The target was a BlaI/MecI/CopY family transcriptional regulator from Dielma fastidiosa.

Target sequence: MTTIKRLPSAELNIMLVLWKTDKPVTAAYVMNQLKESQQKQLAITSVLTLLTRLSEKGFVEIDKSAKANLYSVLISEAEYSSLESKSVLEKFYGNSLTSLVSSLVNDEAISKQDINDLRDYLNNLHEED

Starting minibinder: SPRLPPRELRAKAERLIAEYGRRARALLEALAAVPGVRPRDRDFFEQVVPTIEGLIPTPDPDNQSSVDFFESVTEEGFAFLDRFLARLRREAAQ

This is the structural model for those sequences.
Amino acid sequence: MTTIKRLPSAELNIMLVLWKTDKPVTAAYVMNQLKESQQKQLAITSVLTLLTRLSEKGFVEIDKSAKANLYSVLISEAEYSSLESKSVLEKFYGNSLTSLVSSLVNDEAISKQDINDLRDYLNNLHEED
Amino acid sequence: SPRLPPRELRAKAERLIAEYGRRARALLEALAAVPGVRPRDRDFFEQVVPTIEGLIPTPDPDNQSSVDFFESVTEEGFAFLDRFLARLRREAAQ
Repeated sequence: MTTIKRLPSAELNIMLVLWKTDKPVTAAYVMNQLKESQQKQLAITSVLTLLTRLSEKGFVEIDKSAKANLYSVLISEAEYSSLESKSVLEKFYGNSLTSLVSSLVNDEAISKQDINDLRDYLNNLHEED
Repeated sequence: SPRLPPRELRAKAERLIAEYGRRARALLEALAAVPGVRPRDRDFFEQVVPTIEGLIPTPDPDNQSSVDFFESVTEEGFAFLDRFLARLRREAAQ
């Protein structure tokens, strides 16, 4: 499976801050934004740990050329959202989109036209499968 | 912290700044003396001081809340670094 791993909430909250930036930022900047926008006062060491984990997962690049490290985004919000949606489908229905559609049909939550539209859409997303 | 007259608040801010500089230098020198520190641990340790400085570059000696915040952040950061250094020394001694 070539799915991106879902981020724990604490890491995702940091990415939400970083996705709003257009330039590399310091850990202090991230801490201030978490406090201002989310009212989360994390310890310095917690933010540094989370940023390191994000770098190890390929979400963040660390520039160590200055006294304070600068952090920038490697995986955009759009890229993450797209990969997360694919991972959710695979997780809930064991990589069987037919099981998902069958469940919706059995609940009478969708019409036959919706089923056909969904099937066509999913087949176009069915890259190598 | 109790509210201080302006003259005493300024004197406290000056002492905190001087102590911060001395402690930061001493901790970084102590880290440099520990053999076998993994690059990841060294990088992590060395980022605490720049992060404190990014949070509060200089306390405003005329603002009690600014001085209190600087004191709180530096105490938290240095307490962590003391514990982290002690752990690294124990690991180096094994």

Every structure and binding outcome here was a computed prediction, with no affinity measurements behind it.

## K12Y

The first variant replaced Lys12, in binder helix 1, which made no consistent contact with the target. It underperformed in silico, so the starting design remained the template for further replacements. The variant could not be placed reliably on the target, and the contacts did not explain why.

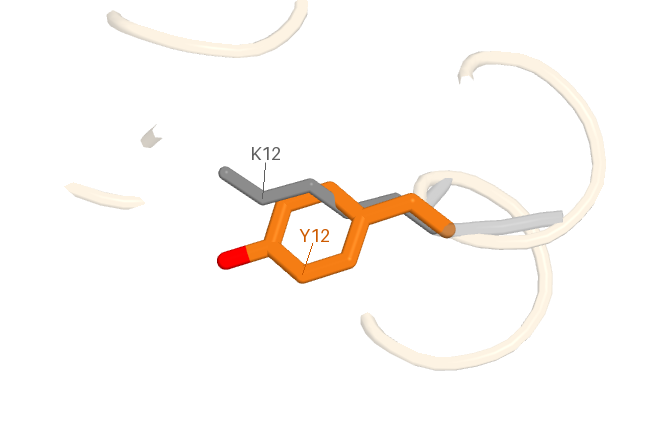
K12Y overlaid on the starting pose, with the old side chain gray and the new one orange; target residues, blue in the close-ups, are too distant to appear. Dashes in these pictures mark polar contacts in a single prediction; the text follows the consensus of the predictions, so the two can differ.

## A26R and G77A

Neither Ala26 in helix 1 nor Gly77 in helix 3 had a lasting target contact. The pair was predicted to be highly advantageous, and this variant became the template.

Neither new residue engaged the target consistently, but binder Val73 and Glu76 now met target Ile44 and Ala43, respectively, while binder Asp43 lost its salt bridge to target Lys64. Alanine favors helices more than glycine does and may have steadied helix 3, though neither replacement was tested alone.

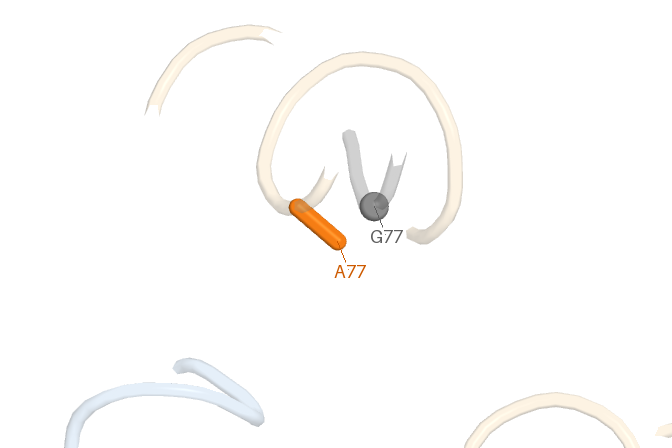
G77A, with no target residue near enough to draw.

## F80Y

Phe80, in binder helix 3, rested against target Thr45. Tyrosine here outperformed the template in silico and was carried forward. The Thr45 contact remained, and a ring with a hydroxyl may have suited this partly polar surface better, although no new hydrogen bond appeared.

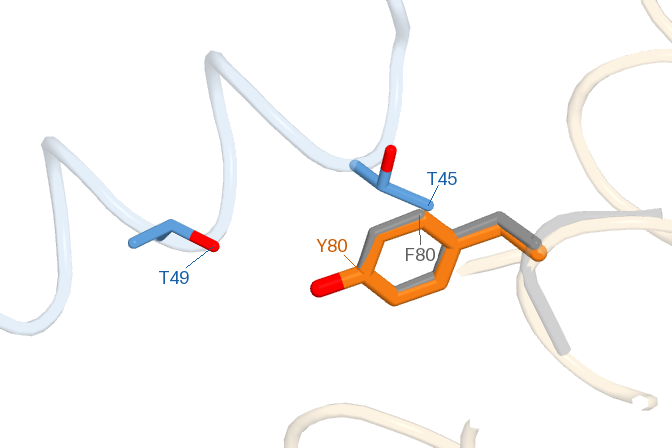
F80Y beside target Thr45 and Thr49.

## E53D and V73M

Glu53 in binder helix 2 formed a salt bridge with target Lys67, and Val73 in helix 3 touched target Ile44. The variant was predicted to bind much more weakly. Both contacts survived, leaving the loss unexplained. The shorter acid or the longer, more flexible methionine could have fitted less well.

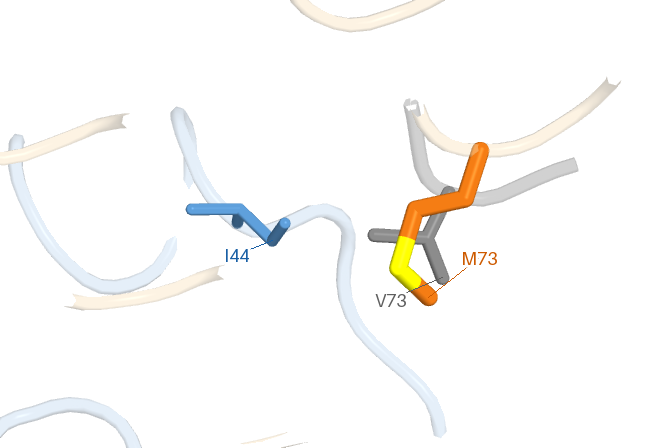
V73M next to target Ile44.

## T51F

Thr51, in binder helix 2, nestled against target Ala27, Ala28 and Ile44. Phenylalanine was predicted to be severely damaging. No dependable binding arrangement emerged, probably because the ring was too large for the space a threonine had filled.

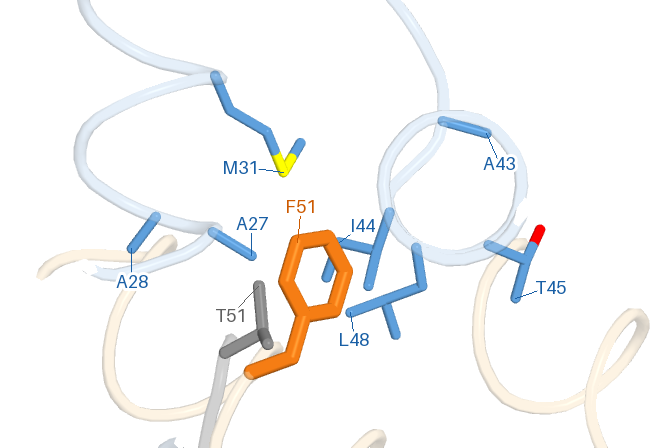
T51F overlaid on the template's pose, among target residues including Ala27, Ala28 and Ile44.

## A24L

Ala24 lay in binder helix 1, with no regular target partner. The leucine variant underperformed badly in silico. Leu24 also stayed off the target, and binder Arg40 gained a contact with target Thr52. Neither explained the drop, though the extra bulk might have disturbed the binder's own fold.

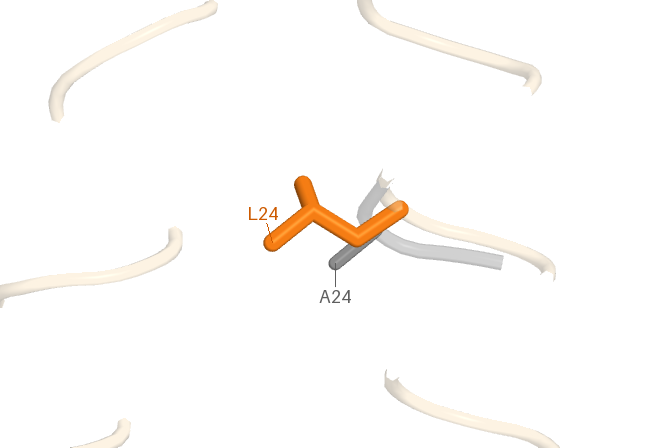
A24L, with no target residue close enough to show.

## Y80S

This replacement shrank binder Tyr80, which lay against target Thr45. Weaker binding was predicted. Serine still reached Thr45, but its hydroxyl apparently could not make up for the missing aromatic surface.

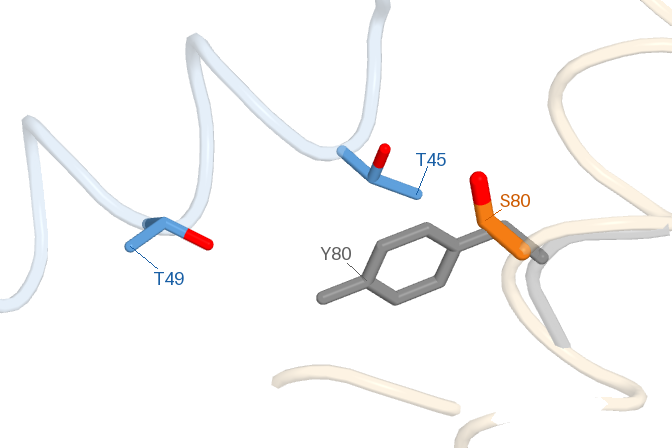
Y80S near target Thr45 and Thr49.

## V48T

Val48, in binder helix 2, only grazed target Thr45 and Leu48. In silico, threonine underperformed the template by a wide margin.

The same light contacts remained, but binder Asp43 lost its contact with target Lys64 and its hydrogen bond to target Asn69, and binder Gln47 left target Ala68. Since threonine and valine have similar shapes, the likely problem was a polar hydroxyl in a greasy spot.

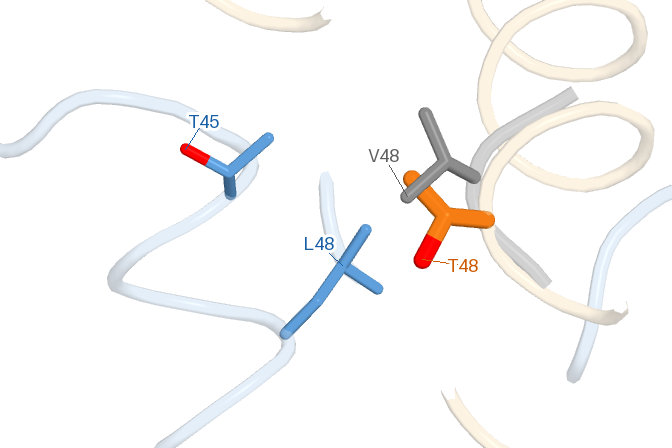
V48T near target Thr45 and Leu48, with the previous binder overlaid on the new pose.

## G54D and Y80F

Gly54 in binder helix 2 brushed target Ala28, while Tyr80 contacted target Thr45. Together the replacements were predicted to weaken binding greatly.

Asp54 touched target Thr26 and Ala28 and hydrogen-bonded to Thr26, Phe80 kept Thr45, and binder Arg40 added a contact with target Glu56. Phenylalanine alone had already underperformed tyrosine, but by less, suggesting that Asp54 added a cost. Partly burying a charge can outweigh a new hydrogen bond.

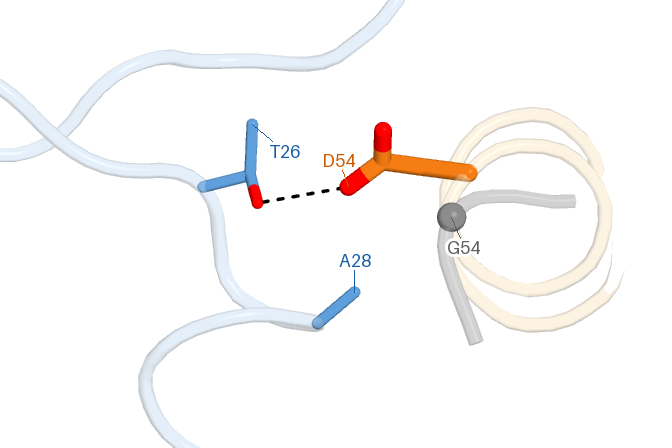
G54D beside target Thr26 and Ala28.

## R40D

Arg40, in binder helix 2, made a salt bridge with target Glu56. Reversing its charge was predicted to be very damaging. The modelled complex became uncertain, plausibly because an attraction had turned into repulsion between two acids.

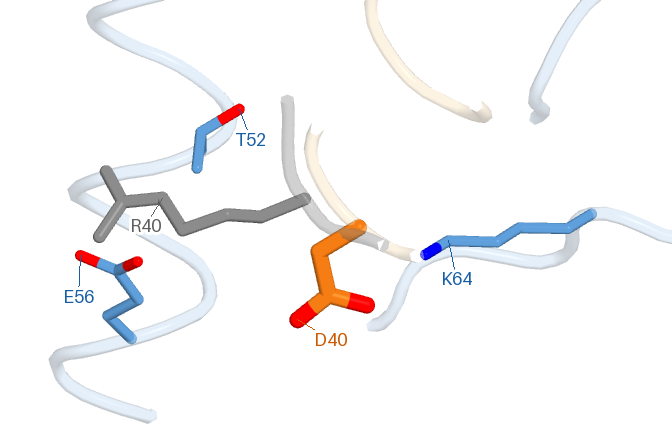
R40D overlaid on the template's pose, near target Thr52, Glu56 and Lys64.

## Y80R

Here arginine replaced binder Tyr80, the ring against target Thr45. The variant was predicted to bind far more weakly, and its position on the target was unresolved. A flexible, charged side chain was probably a poor substitute for a flat, neutral one.

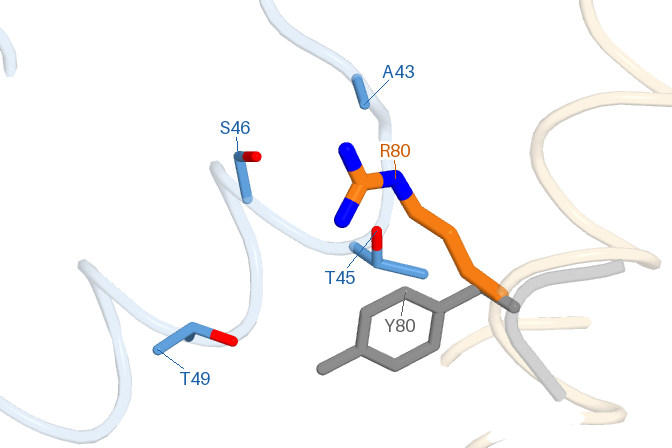
Y80R overlaid on the template's pose, near target Ala43, Thr45, Ser46 and Thr49.

## Q47R

Gln47, in binder helix 2, touched target Leu48, Ala68 and Asn69. It also hydrogen-bonded to the backbone of target Lys67 and Asn69 and to the Asn69 side chain. Arginine underperformed severely in silico, giving no trustworthy pose. It was probably too long for this network, and it brought positive charge toward the target's lysines.

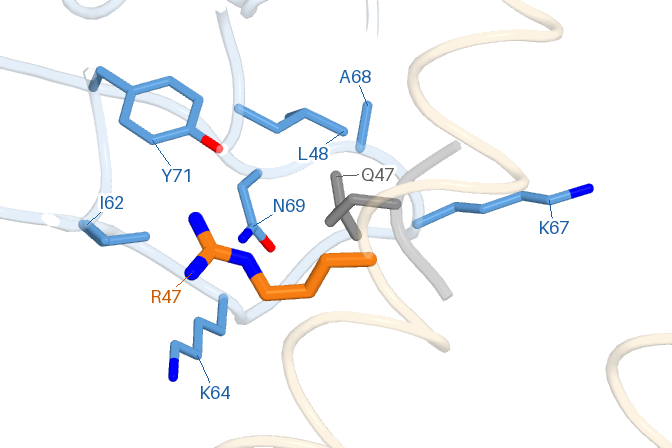
Q47R overlaid on the template's pose, among target residues including Leu48, Lys64, Lys67 and Asn69.

## Q47E

Glutamate kept the shape of binder Gln47, which was hydrogen-bonded to the target's Lys67–Asn69 loop. It too was predicted to be highly damaging, and the docking was again unreliable. Glutamine's amide both donates and accepts hydrogen bonds, whereas charged glutamate only accepts and arginine donates. The loop seemed to require that neutral amide.

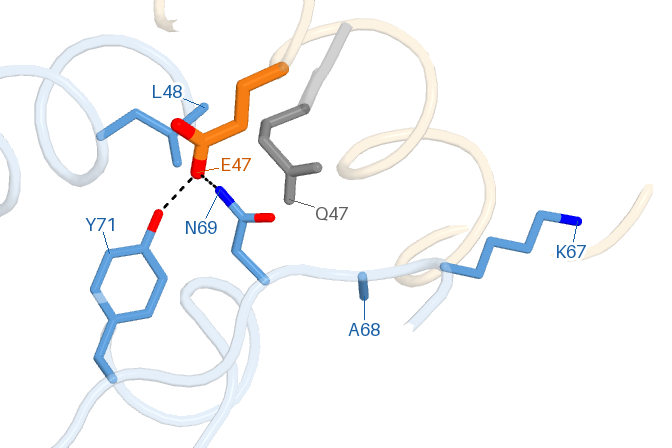
Q47E with target Leu48, Lys67, Ala68, Asn69 and Tyr71.

## I52L

Ile52, in binder helix 2, leaned on target Ile44. Swapping it for its isomer led to much weaker predicted binding. Leucine still met Ile44, and binder Asp43 regained its salt bridge to target Lys64, so the contacts offered no explanation. The different branching may have fitted less snugly.

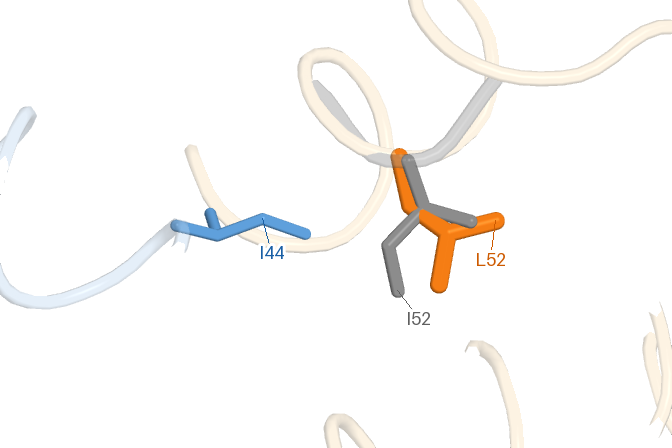
I52L next to target Ile44.

## P50Y

Pro50, within binder helix 2, sat against target Lys67 and Ala68. The tyrosine variant was predicted to bind more tightly and became the template.

Tyr50 kept both partners. Binder Val48 settled against target Ile44 and Leu48, and binder Ser65 gained a hydrogen bond to target Lys35. Meanwhile, binder Arg40 lost its bridge to target Glu56, and binder Asp43 let go of target Lys64 and Asn69. The ring may have covered the lysine's hydrocarbon stem better, and removing proline may have relaxed the helix.

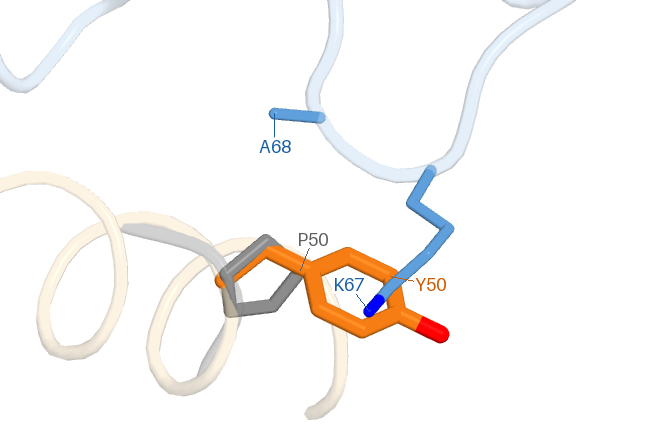
P50Y beside target Lys67 and Ala68.

## T58V

Thr58, in the binder loop after helix 2, had no persistent target contact. Valine was predicted to do serious damage, and no convincing complex was modelled. The contacts did not account for this, but the threonine hydroxyl might have helped shape the loop.

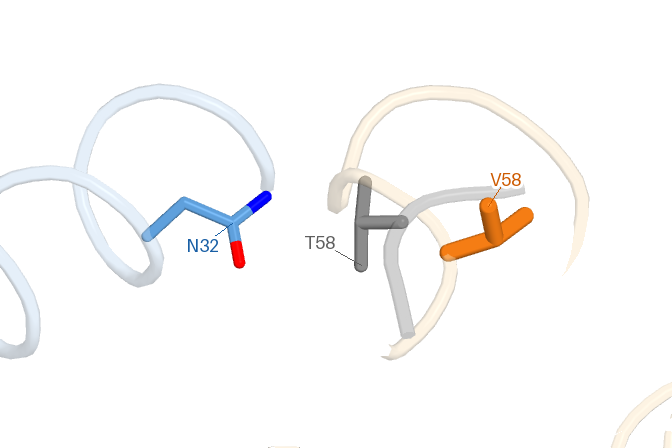
T58V overlaid on the template's pose, near target Asn32.

## L55G and V73Y

Leu55 in binder helix 2 covered target Ala28, Met31 and Ile44, and Val73 by now contacted target Met31 and Gln41. This variant strongly underperformed in silico.

Gly55 only skimmed target Ala28 and Asn32. Tyr73 spread over target Met31, Leu42, Ala43 and Ile44, hydrogen-bonding to the backbone of Leu42 and Ile44. Binder Ile56 took up a contact with target Ile44 as binder Val48 lost one, and binder Ser65 and Ser72 lost their hydrogen bonds to target Lys35 and Gln41. A gap left by leucine or crowding by tyrosine could have been responsible.

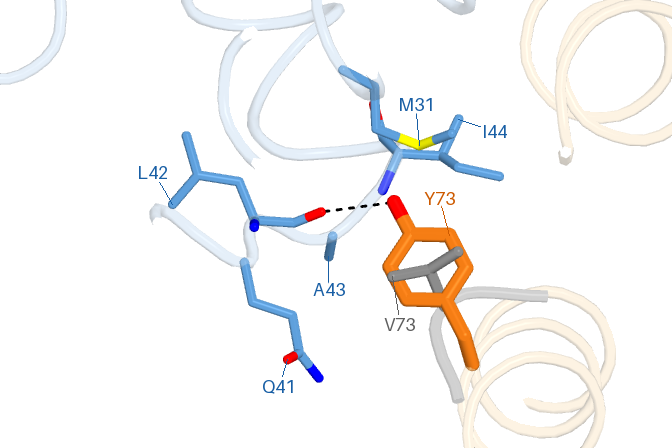
V73Y with target Met31, Gln41, Leu42, Ala43 and Ile44.

## L55M

Methionine replaced binder Leu55 on the patch formed by target Ala28, Met31 and Ile44. It was predicted to bind more weakly.

Met55 kept Ala28 and Met31 but missed Ile44. Binder Val48 shifted from target Ile44 to Thr45, and binder Ser65 and Phe69 lost target Lys35 and Gln41, respectively. Restored bonds from binder Arg40 to target Glu56 and binder Gln47 to target Asn69 did not compensate. Leucine's branched tip probably filled the patch better.

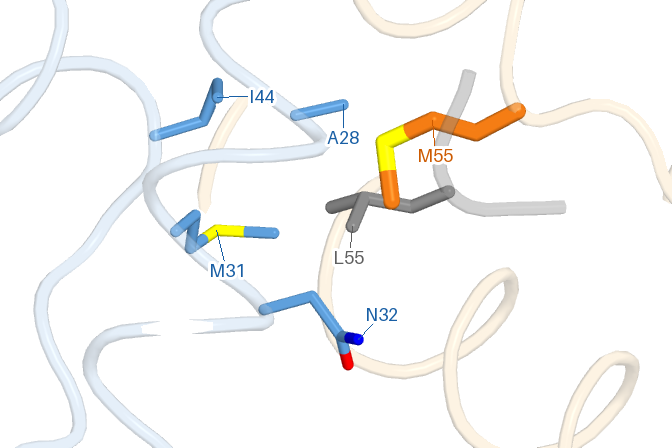
L55M among target Ala28, Met31, Asn32 and Ile44.

## L55Y

This variant put a ring where binder Leu55 had spanned target Ala28, Met31 and Ile44. The replacement was predicted to be severely damaging.

Tyr55 retained only Ala28. Binder Gln47 lost target Ala68, binder Glu53 lost its bridge to target Lys67, and binder Val48 again moved from target Ile44 to Thr45, although the Arg40 bridge returned. The bulky ring likely displaced helix 2.

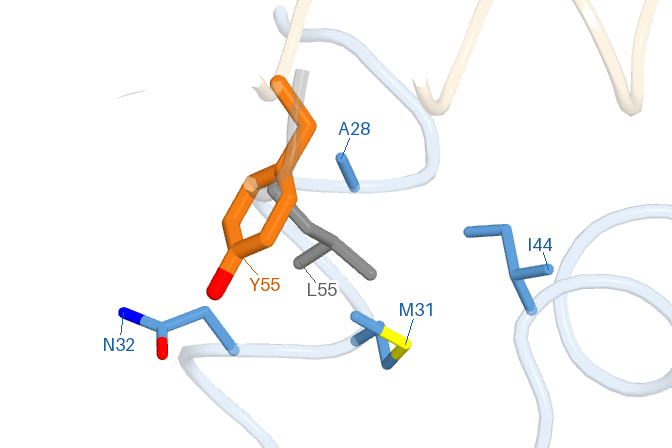
L55Y among target Ala28, Met31, Asn32 and Ile44.

## The resulting design

The best design carried A26R, P50Y, G77A and F80Y. It far outperformed the starting design in silico, with a confidently predicted interface.

Final sequence: SPRLPPRELRAKAERLIAEYGRRARRLLEALAAVPGVRPRDRDFFEQVVYTIEGLIPTPDPDNQSSVDFFESVTEEAFAYLDRFLARLRREAAQ

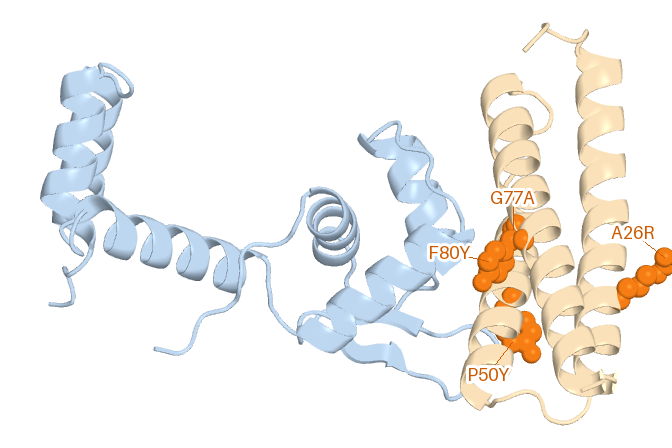
The final complex, with the target pale blue, the binder pale orange and the side chains changed from the start as orange spheres.

## What the target wants

The predictions favored closely fitted side chains on the target's Ala27, Ala28, Met31, Ile44 and Leu48: a small Thr51, nonpolar Val48 and branched Leu55 from the binder, with Phe44 against target Thr45 and Leu48 and Ile52 left unchanged. At the target's Lys67–Asn69 loop, they favored the neutral amide of binder Gln47 and the ring of Tyr50, alongside the salt bridge from Glu53.

Binder helix 3 completed the modelled interface. Tyr80, the preferred residue tried there, met target Thr45, Ala77 met Ile44, and Phe69 and Val73 lay against Met31 and Gln41. Binder Ser65 and Ser72 supplied hydrogen bonds to target Lys35 and Gln41.

The predictions disfavored rings at binder positions 51 and 55, a hydroxyl at 48, either charge at 47, an acid at 40 (and probably at 54), and a small or positive residue at 80. Replacements at 12, 24 and 58 were also predicted to be damaging, so positions without target contacts should not be assumed free to change.